Designing a helical minibinder against Paenibacillus LexA

This site on the repressor LexA from Paenibacillus posed a mixed chemical problem. Aliphatic and aromatic side chains lay among charged groups and exposed backbone, so a binder had to cover greasy surface without stranding polar atoms away from water.

Target sequence: MKTGERIKLLREEAGLSQLDLSKSIHINNSVLSRIESGKRPVEDHELKTIADYFYVDADFLLGRKDIPRMNDENKGYIDHALGWTDEEKQIAEAVIQTLRKLKK

Starting binder, 81 residues: MSEEVRRYLEENVKDKKQLEEVFEQTDKALDIIEKNAMLLSPARYNYVQYLLRRLAESDVQRFLAKYISEVLEKEYRKKDQ

All structures and outcomes here were computed, so even plausible binding effects remain unmeasured predictions. Every edit was made to the binder, on the baseline, meaning the best design up to that point.

Trial 1 combined Ala29Gly and Arg53Tyr. Ala29 had rested on target Ala94, while Arg53 hydrogen-bonded to the backbone of target Glu13. Predicted binding was weaker, so the starting design remained the baseline. Both replacements merely grazed those partners. Losing the hydrogen bond could have been costly, as could putting flexible glycine in a helix.

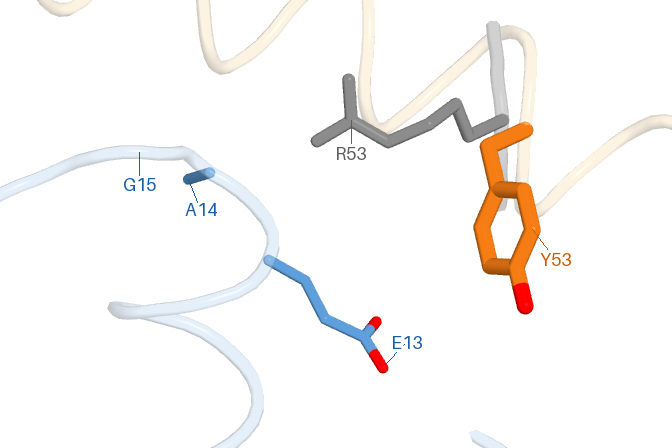
Arg53Tyr near target Glu13, Ala14 and Gly15, with the old side chain gray, the new one orange and target residues blue. Only one of the repeated predictions is pictured each time, with dashes for its possible hydrogen bonds; the text goes by what most predictions agree on, which may be fewer bonds.

Trial 2 tried Ala37Ser and Glu57Met, where the old residues only brushed target Ile91 and Met70, respectively. Predicted binding was essentially unchanged, and neither edit was kept. Ser37 stayed peripheral, and although Met57 packed against target Met70, that extra loop contact brought no evident net benefit.

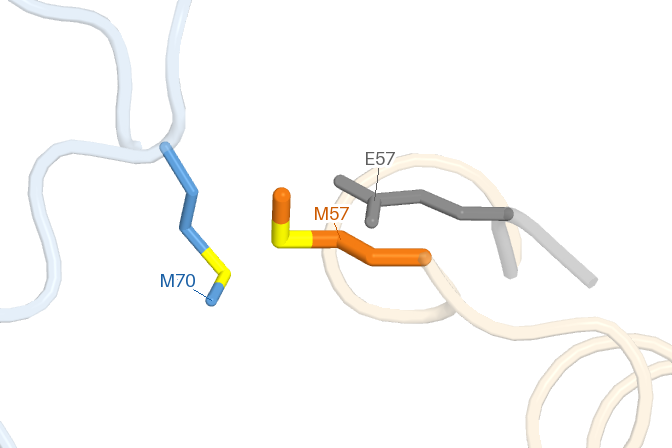
Glu57Met beside target Met70.

In trial 3, Gln25Arg accompanied Tyr50Ala. Gln25 had lain against target Gln97, Thr98 and Lys101, and Tyr50 against target Leu10, Glu13, Ala14 and Phe54. The pair was predicted to diminish binding and was dropped. Arg25 kept its packing and added hydrogen bonds, but Ala50 reached only target Ala14. Removing the ring probably cost more than the arginine supplied.

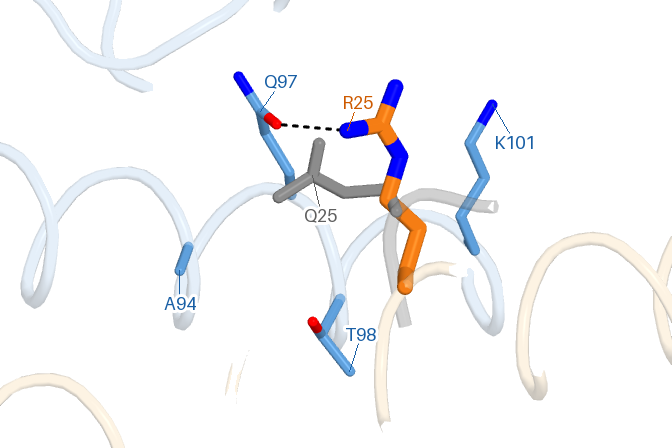
Gln25Arg with target Ala94, Gln97, Thr98 and Lys101.

Trial 4 made Arg44Lys and Glu57Asp. Arg44 had packed on target Trp84, formed a salt bridge with target Glu88 and hydrogen-bonded to the backbone of target Leu82 and Gly83. Glu57 barely reached target Met70. The modelled interface improved, and this became the baseline. Lys44 preserved everything except the bond to target Leu82, Asp57 had no steady partner, and binder Leu51 gained contact with target Ala92. These shifts did not clearly explain the improvement.

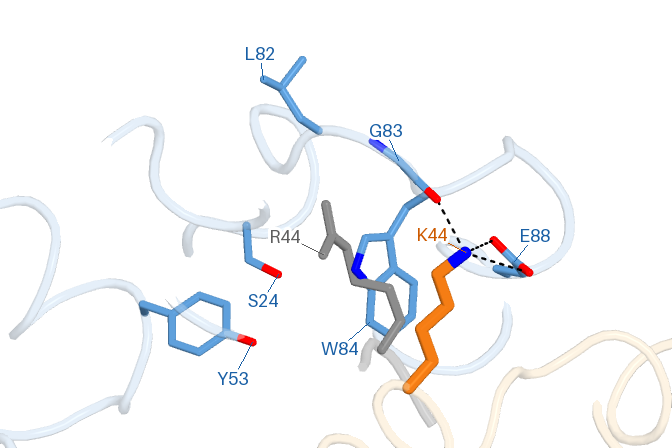
Arg44Lys near target Leu82, Gly83, Trp84 and Glu88.

Trial 5 introduced Ala43Met and Leu52Tyr on the binder's third helix, where Ala43 touched target Asp20 and Leu52 touched target Val95. A large predicted loss ruled the pair out. Met43 packed on target Leu16 instead and Tyr52 extended to target Leu99, but binder Leu51 lost target Ile96 and binder Arg54 lost its salt bridge to target Glu13. The added bulk may have unseated the helix.

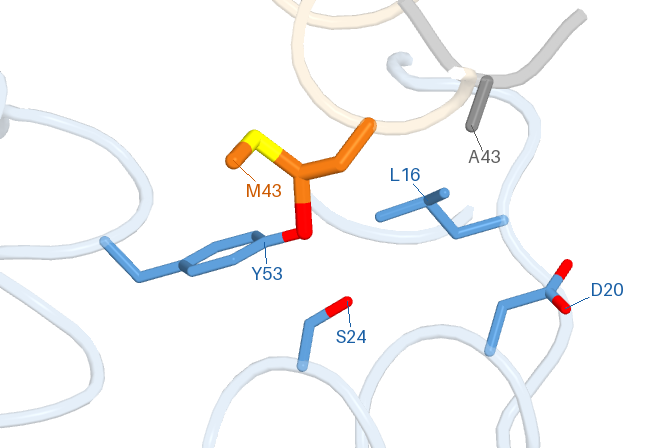
Ala43Met near target Leu16, Asp20, Ser24 and Tyr53.

Trial 6 paired Val48Met with Leu51Phe in the hydrophobic centre. Val48 had contacted target Trp84, Ile91, Ala92 and Val95, and Leu51 target Tyr55, Ala92, Val95 and Ile96. The modelled interface deteriorated sharply, and the baseline stood. Both new residues missed target Val95, and Phe51 also missed target Ala92, suggesting that shape mattered more here than hydrophobic bulk.

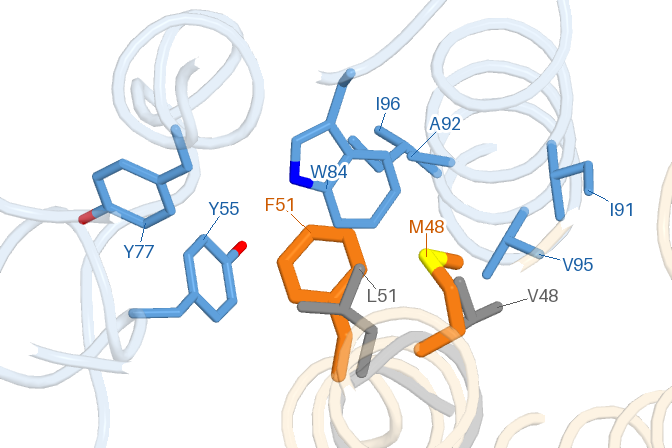
Leu51Phe and Val48Met among target Tyr55, Trp84, Ile91, Ala92, Val95 and Ile96.

The edits in trial 7 were Tyr50Asn and Leu72Thr. In this baseline, Tyr50 packed on target Glu13, Ala14 and Phe54 and hydrogen-bonded to the last one's backbone. Leu72 had no steady target contact. Predicted binding was much weaker, and both edits were discarded. Asn50 scarcely touched target Ala14, and binder Asn46 and Tyr47 lost hydrogen bonds to the target backbone. The ring may have steadied this region, though Thr72, still away from the target, could have disturbed the binder's fold.

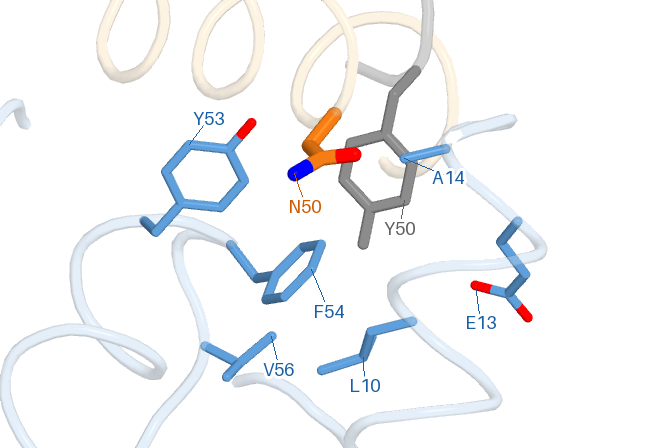
Tyr50Asn near target Glu13, Ala14, Tyr53 and Phe54.

Trial 8 tested Gln18Ser and Leu55Ile. Gln18 had hydrogen-bonded to the backbone of target Lys101, while Leu55 sat among target Tyr55, Met70, Ile96 and Leu99. The result was a predicted loss, leaving the baseline in place. Ser18 lost the bond, probably being too short, and Ile55, branched closer to the backbone, no longer met target Tyr55.

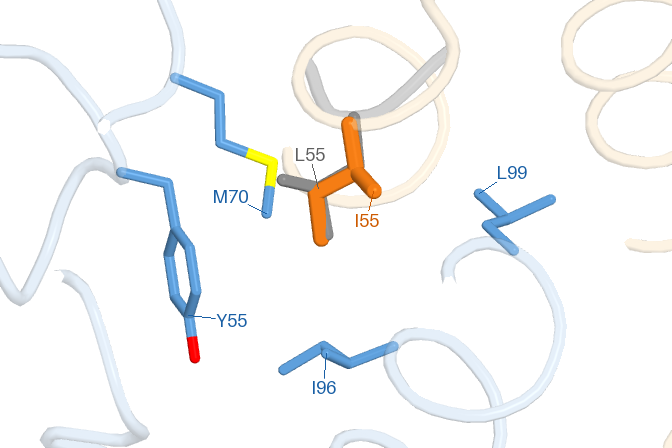
Leu55Ile among target Tyr55, Met70, Ile96 and Leu99.

Trial 9 altered the fourth helix with Ala65Lys and Leu72Val. Ala65 had packed on target Leu99, and Leu72 lacked a steady target partner. These edits were predicted to diminish binding greatly and were not kept. No reliable bound arrangement emerged, so new contacts could not be read. A long, charged lysine might fit poorly against leucine, but the valine could also have weakened the fold.

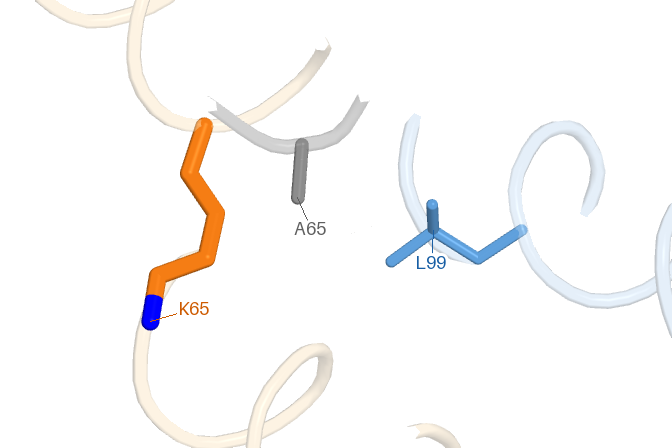
Ala65Lys beside target Leu99, with the variant laid onto the earlier design's pose.

Trial 10 brought together Tyr50Arg and Gln61Phe. Tyr50 had covered target Glu13, Ala14 and Phe54, while Gln61 touched target Leu102 and hydrogen-bonded to the backbone of target Leu99. Predicted binding fell steeply, so the baseline held. Arg50 formed a salt bridge with target Glu13 and touched target Pro68, and Phe61 packed on target Leu99, Leu102 and Lys103. These contacts apparently could not replace the ring's packing and the hydrogen bonds lost at and around the edited positions.

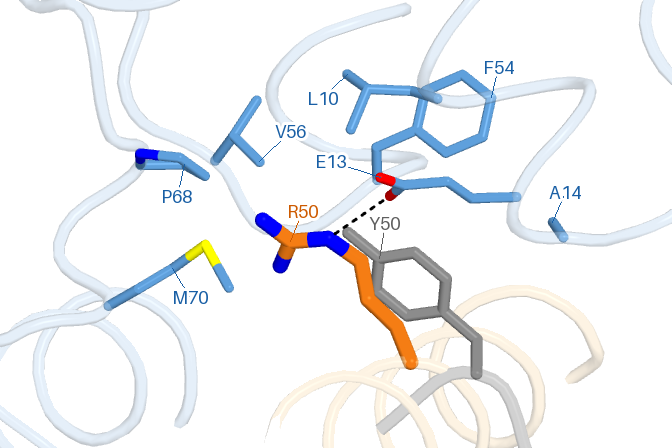
Tyr50Arg near target Glu13, Ala14, Phe54 and Pro68.

Trial 11 combined Leu55Phe and Gln61Met. Leu55 had contacted target Tyr55, Met70, Ile96 and Leu99, and Gln61 target Leu102 and the Leu99 backbone. The pair was predicted to boost binding and became the baseline. Phe55 kept the leucine's partners and added target Arg100. Met61 exchanged the hydrogen bond for packing on target Leu99 while keeping Leu102, and binder Asp57 gained a salt bridge to target Lys103. Fuller coverage of this greasy patch was the likely reason, though neither edit could be credited alone.

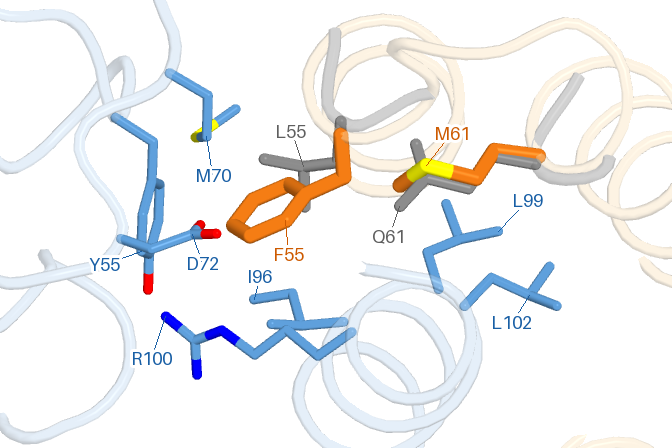
Leu55Phe and Gln61Met with target Tyr55, Met70, Ile96, Leu99, Arg100 and Leu102.

Trial 12 made Leu52Ile and Phe55Tyr. Leu52 had touched target Val95, and Phe55 had filled the patch between target Tyr55 and Arg100. The modelled interface deteriorated markedly, and the edits were dropped. Ile52 still met target Val95. The new tyrosine hydrogen-bonded to target Arg100 and reached Lys103 but left target Tyr55 and Met70. Its hydroxyl may have drawn the ring away, or isoleucine's branching may have strained the helix.

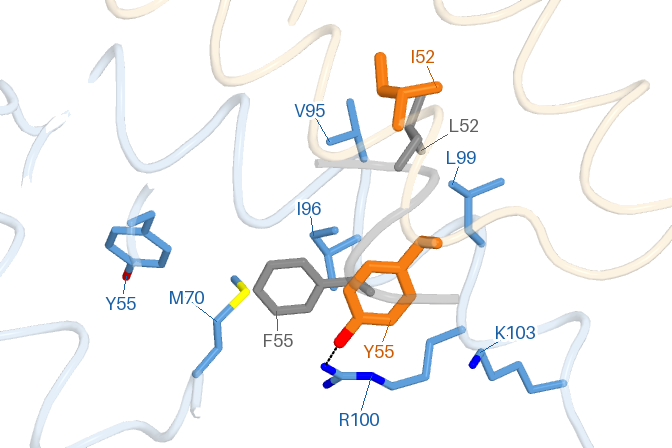
Phe55Tyr and Leu52Ile near target Tyr55, Met70, Val95, Arg100 and Lys103.

In trial 13, Leu52Trp and Asp57Ala replaced the residues that packed on target Val95 and paired with target Lys103, respectively. Predicted binding was far weaker, and the baseline stayed. Trp52 also reached target Leu99, but binder Val48 lost target Val95, and Ala57 had no steady partner. Crowding and the missing salt bridge were both plausible causes.

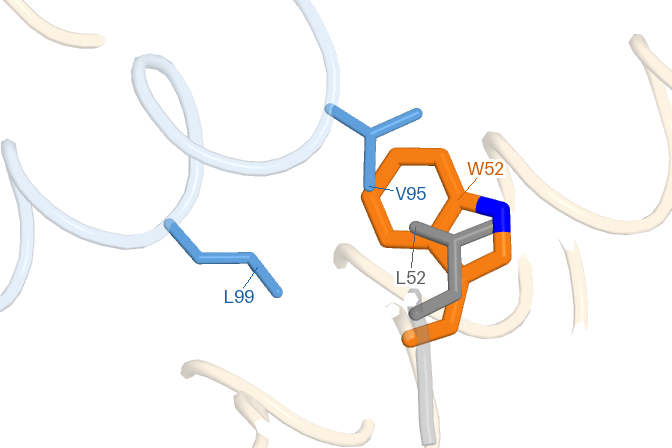
Leu52Trp beside target Val95 and Leu99.

Trial 14 tried Val22Phe and Ala43Asp. Val22 had rested on target Lys101 and Leu102, and Ala43 on target Asp20. The outcome was a heavy predicted loss, so neither was retained. Phe22 held only target Leu102, and binder Gln18 lost its hydrogen bond. Asp43 barely met target Leu16 and Asp20, perhaps repelled by the latter's like charge.

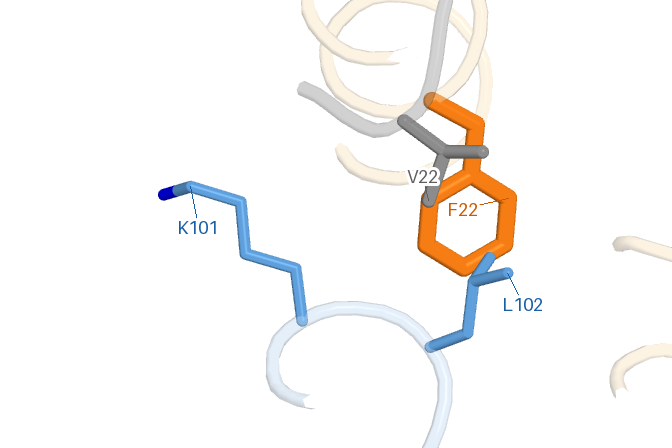
Val22Phe beside target Lys101 and Leu102.

Trial 15 joined Tyr50Arg to the reversion Met61Gln. Tyr50 had lain on target Glu13, Ala14 and Phe54, and Met61 on target Leu99 and Leu102. Predicted binding weakened greatly, leaving the baseline unchanged. Gln61 recovered its hydrogen bond and Arg50 again paired with target Glu13, but binder Asn46 and Tyr47 again lost their bonds to the target backbone. The repetition cast suspicion on the arginine.

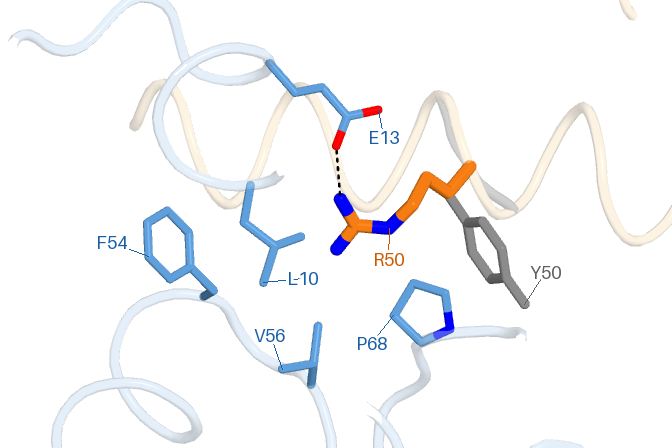
Tyr50Arg near target Glu13, Phe54 and Pro68, with the old binder laid onto the new pose.

Trial 16 used Ala43Val and Tyr50Ile, at the residues facing target Asp20 and the patch around target Phe54. The modelled interface deteriorated severely, and the pair was set aside. Val43 moved to target Tyr53, while Ile50 only grazed target Leu10. Hydrophobicity alone seemed a poor substitute for tyrosine's reach and hydrogen bond.

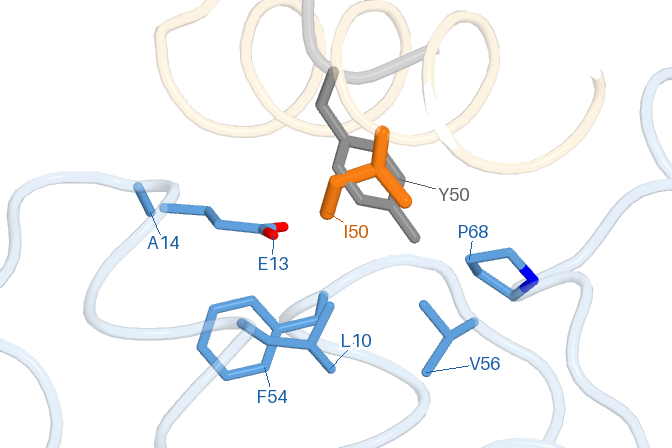
Tyr50Ile near target Leu10, Glu13, Ala14 and Phe54.

Trial 17 placed Gln25Arg and Asn36Lys on the second helix. Gln25 had contacted target Gln97, Thr98 and Lys101, and Asn36 target Glu87 and Ile91. A large predicted loss meant neither was kept. Lys36 retained its packing and hydrogen-bonded to target Gln90, but Arg25 lost target Gln97 and sat close to positively charged target Lys101. Repulsion may have contributed, although arginine had made extra bonds there in trial 3.

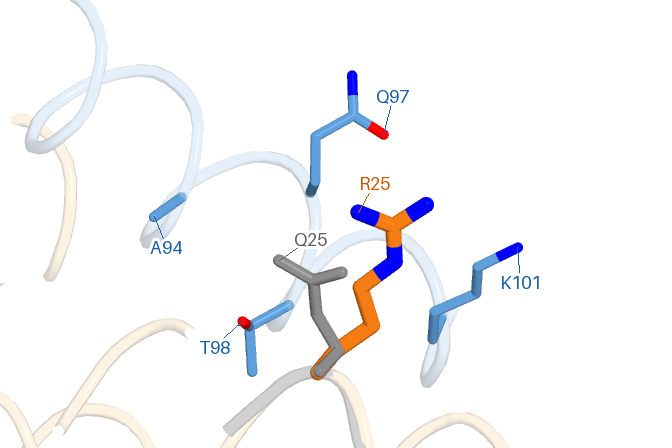
Gln25Arg near target Gln97, Thr98 and Lys101.

Trial 18 combined Tyr50Ile and Arg54Ser. Tyr50 had engaged target Glu13, Ala14 and Phe54, while Arg54 paired with target Glu13 and packed on target Val56, Pro68 and Met70. The edits were predicted to diminish binding sharply and were discarded. Ile50 packed on target Leu10, Glu13 and Phe60, and Ser54 only brushed target Phe60 and Asp66. Losing both long side chains probably let the helix slip.

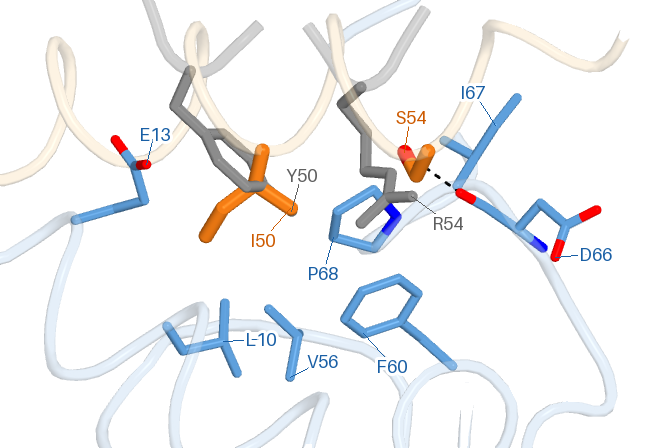
Tyr50Ile and Arg54Ser near target Leu10, Glu13, Val56, Phe60, Asp66 and Pro68.

The best design overall came from trial 11, carrying Arg44Lys, Glu57Asp, Leu55Phe and Gln61Met. Its interface was confidently modelled, and its predicted binding was far stronger than the starting design's.

Final binder: MSEEVRRYLEENVKDKKQLEEVFEQTDKALDIIEKNAMLLSPAKYNYVQYLLRRFADSDVMRFLAKYISEVLEKEYRKKDQ

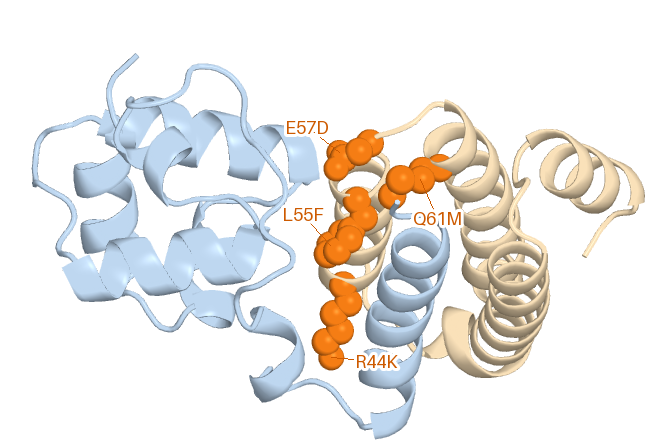
The final complex, with the target pale blue, the binder pale orange and the side chains that differ from the start as orange spheres.

Because edits came in pairs, preferences at single positions remained inferences. The predictions favored a closely fitted third helix, with aliphatic Val48, Leu51 and Leu52 against the target surface around Ala92, Val95 and Ile96, and Tyr47 against target Tyr53 and Trp84. Binder position 50 suited tyrosine, whose ring and hydroxyl could supply both packing and a hydrogen bond, and every variant replacing it fared worse. Binder Phe55 and Met61 gave nonpolar cover around target Leu99. At the margins, binder Lys44, Arg54 and Asp57 complemented target Glu88, Glu13 and Lys103, while binder Gln18 and Arg53 bonded to exposed backbone.

The predictions argued against enlarging binder positions 22, 43, 48, 51, 52 and 65, adding a hydroxyl to the ring at 55, or placing like charges opposite target Asp20 and Lys101. They favored added bulk only where the neighbouring contacts survived it.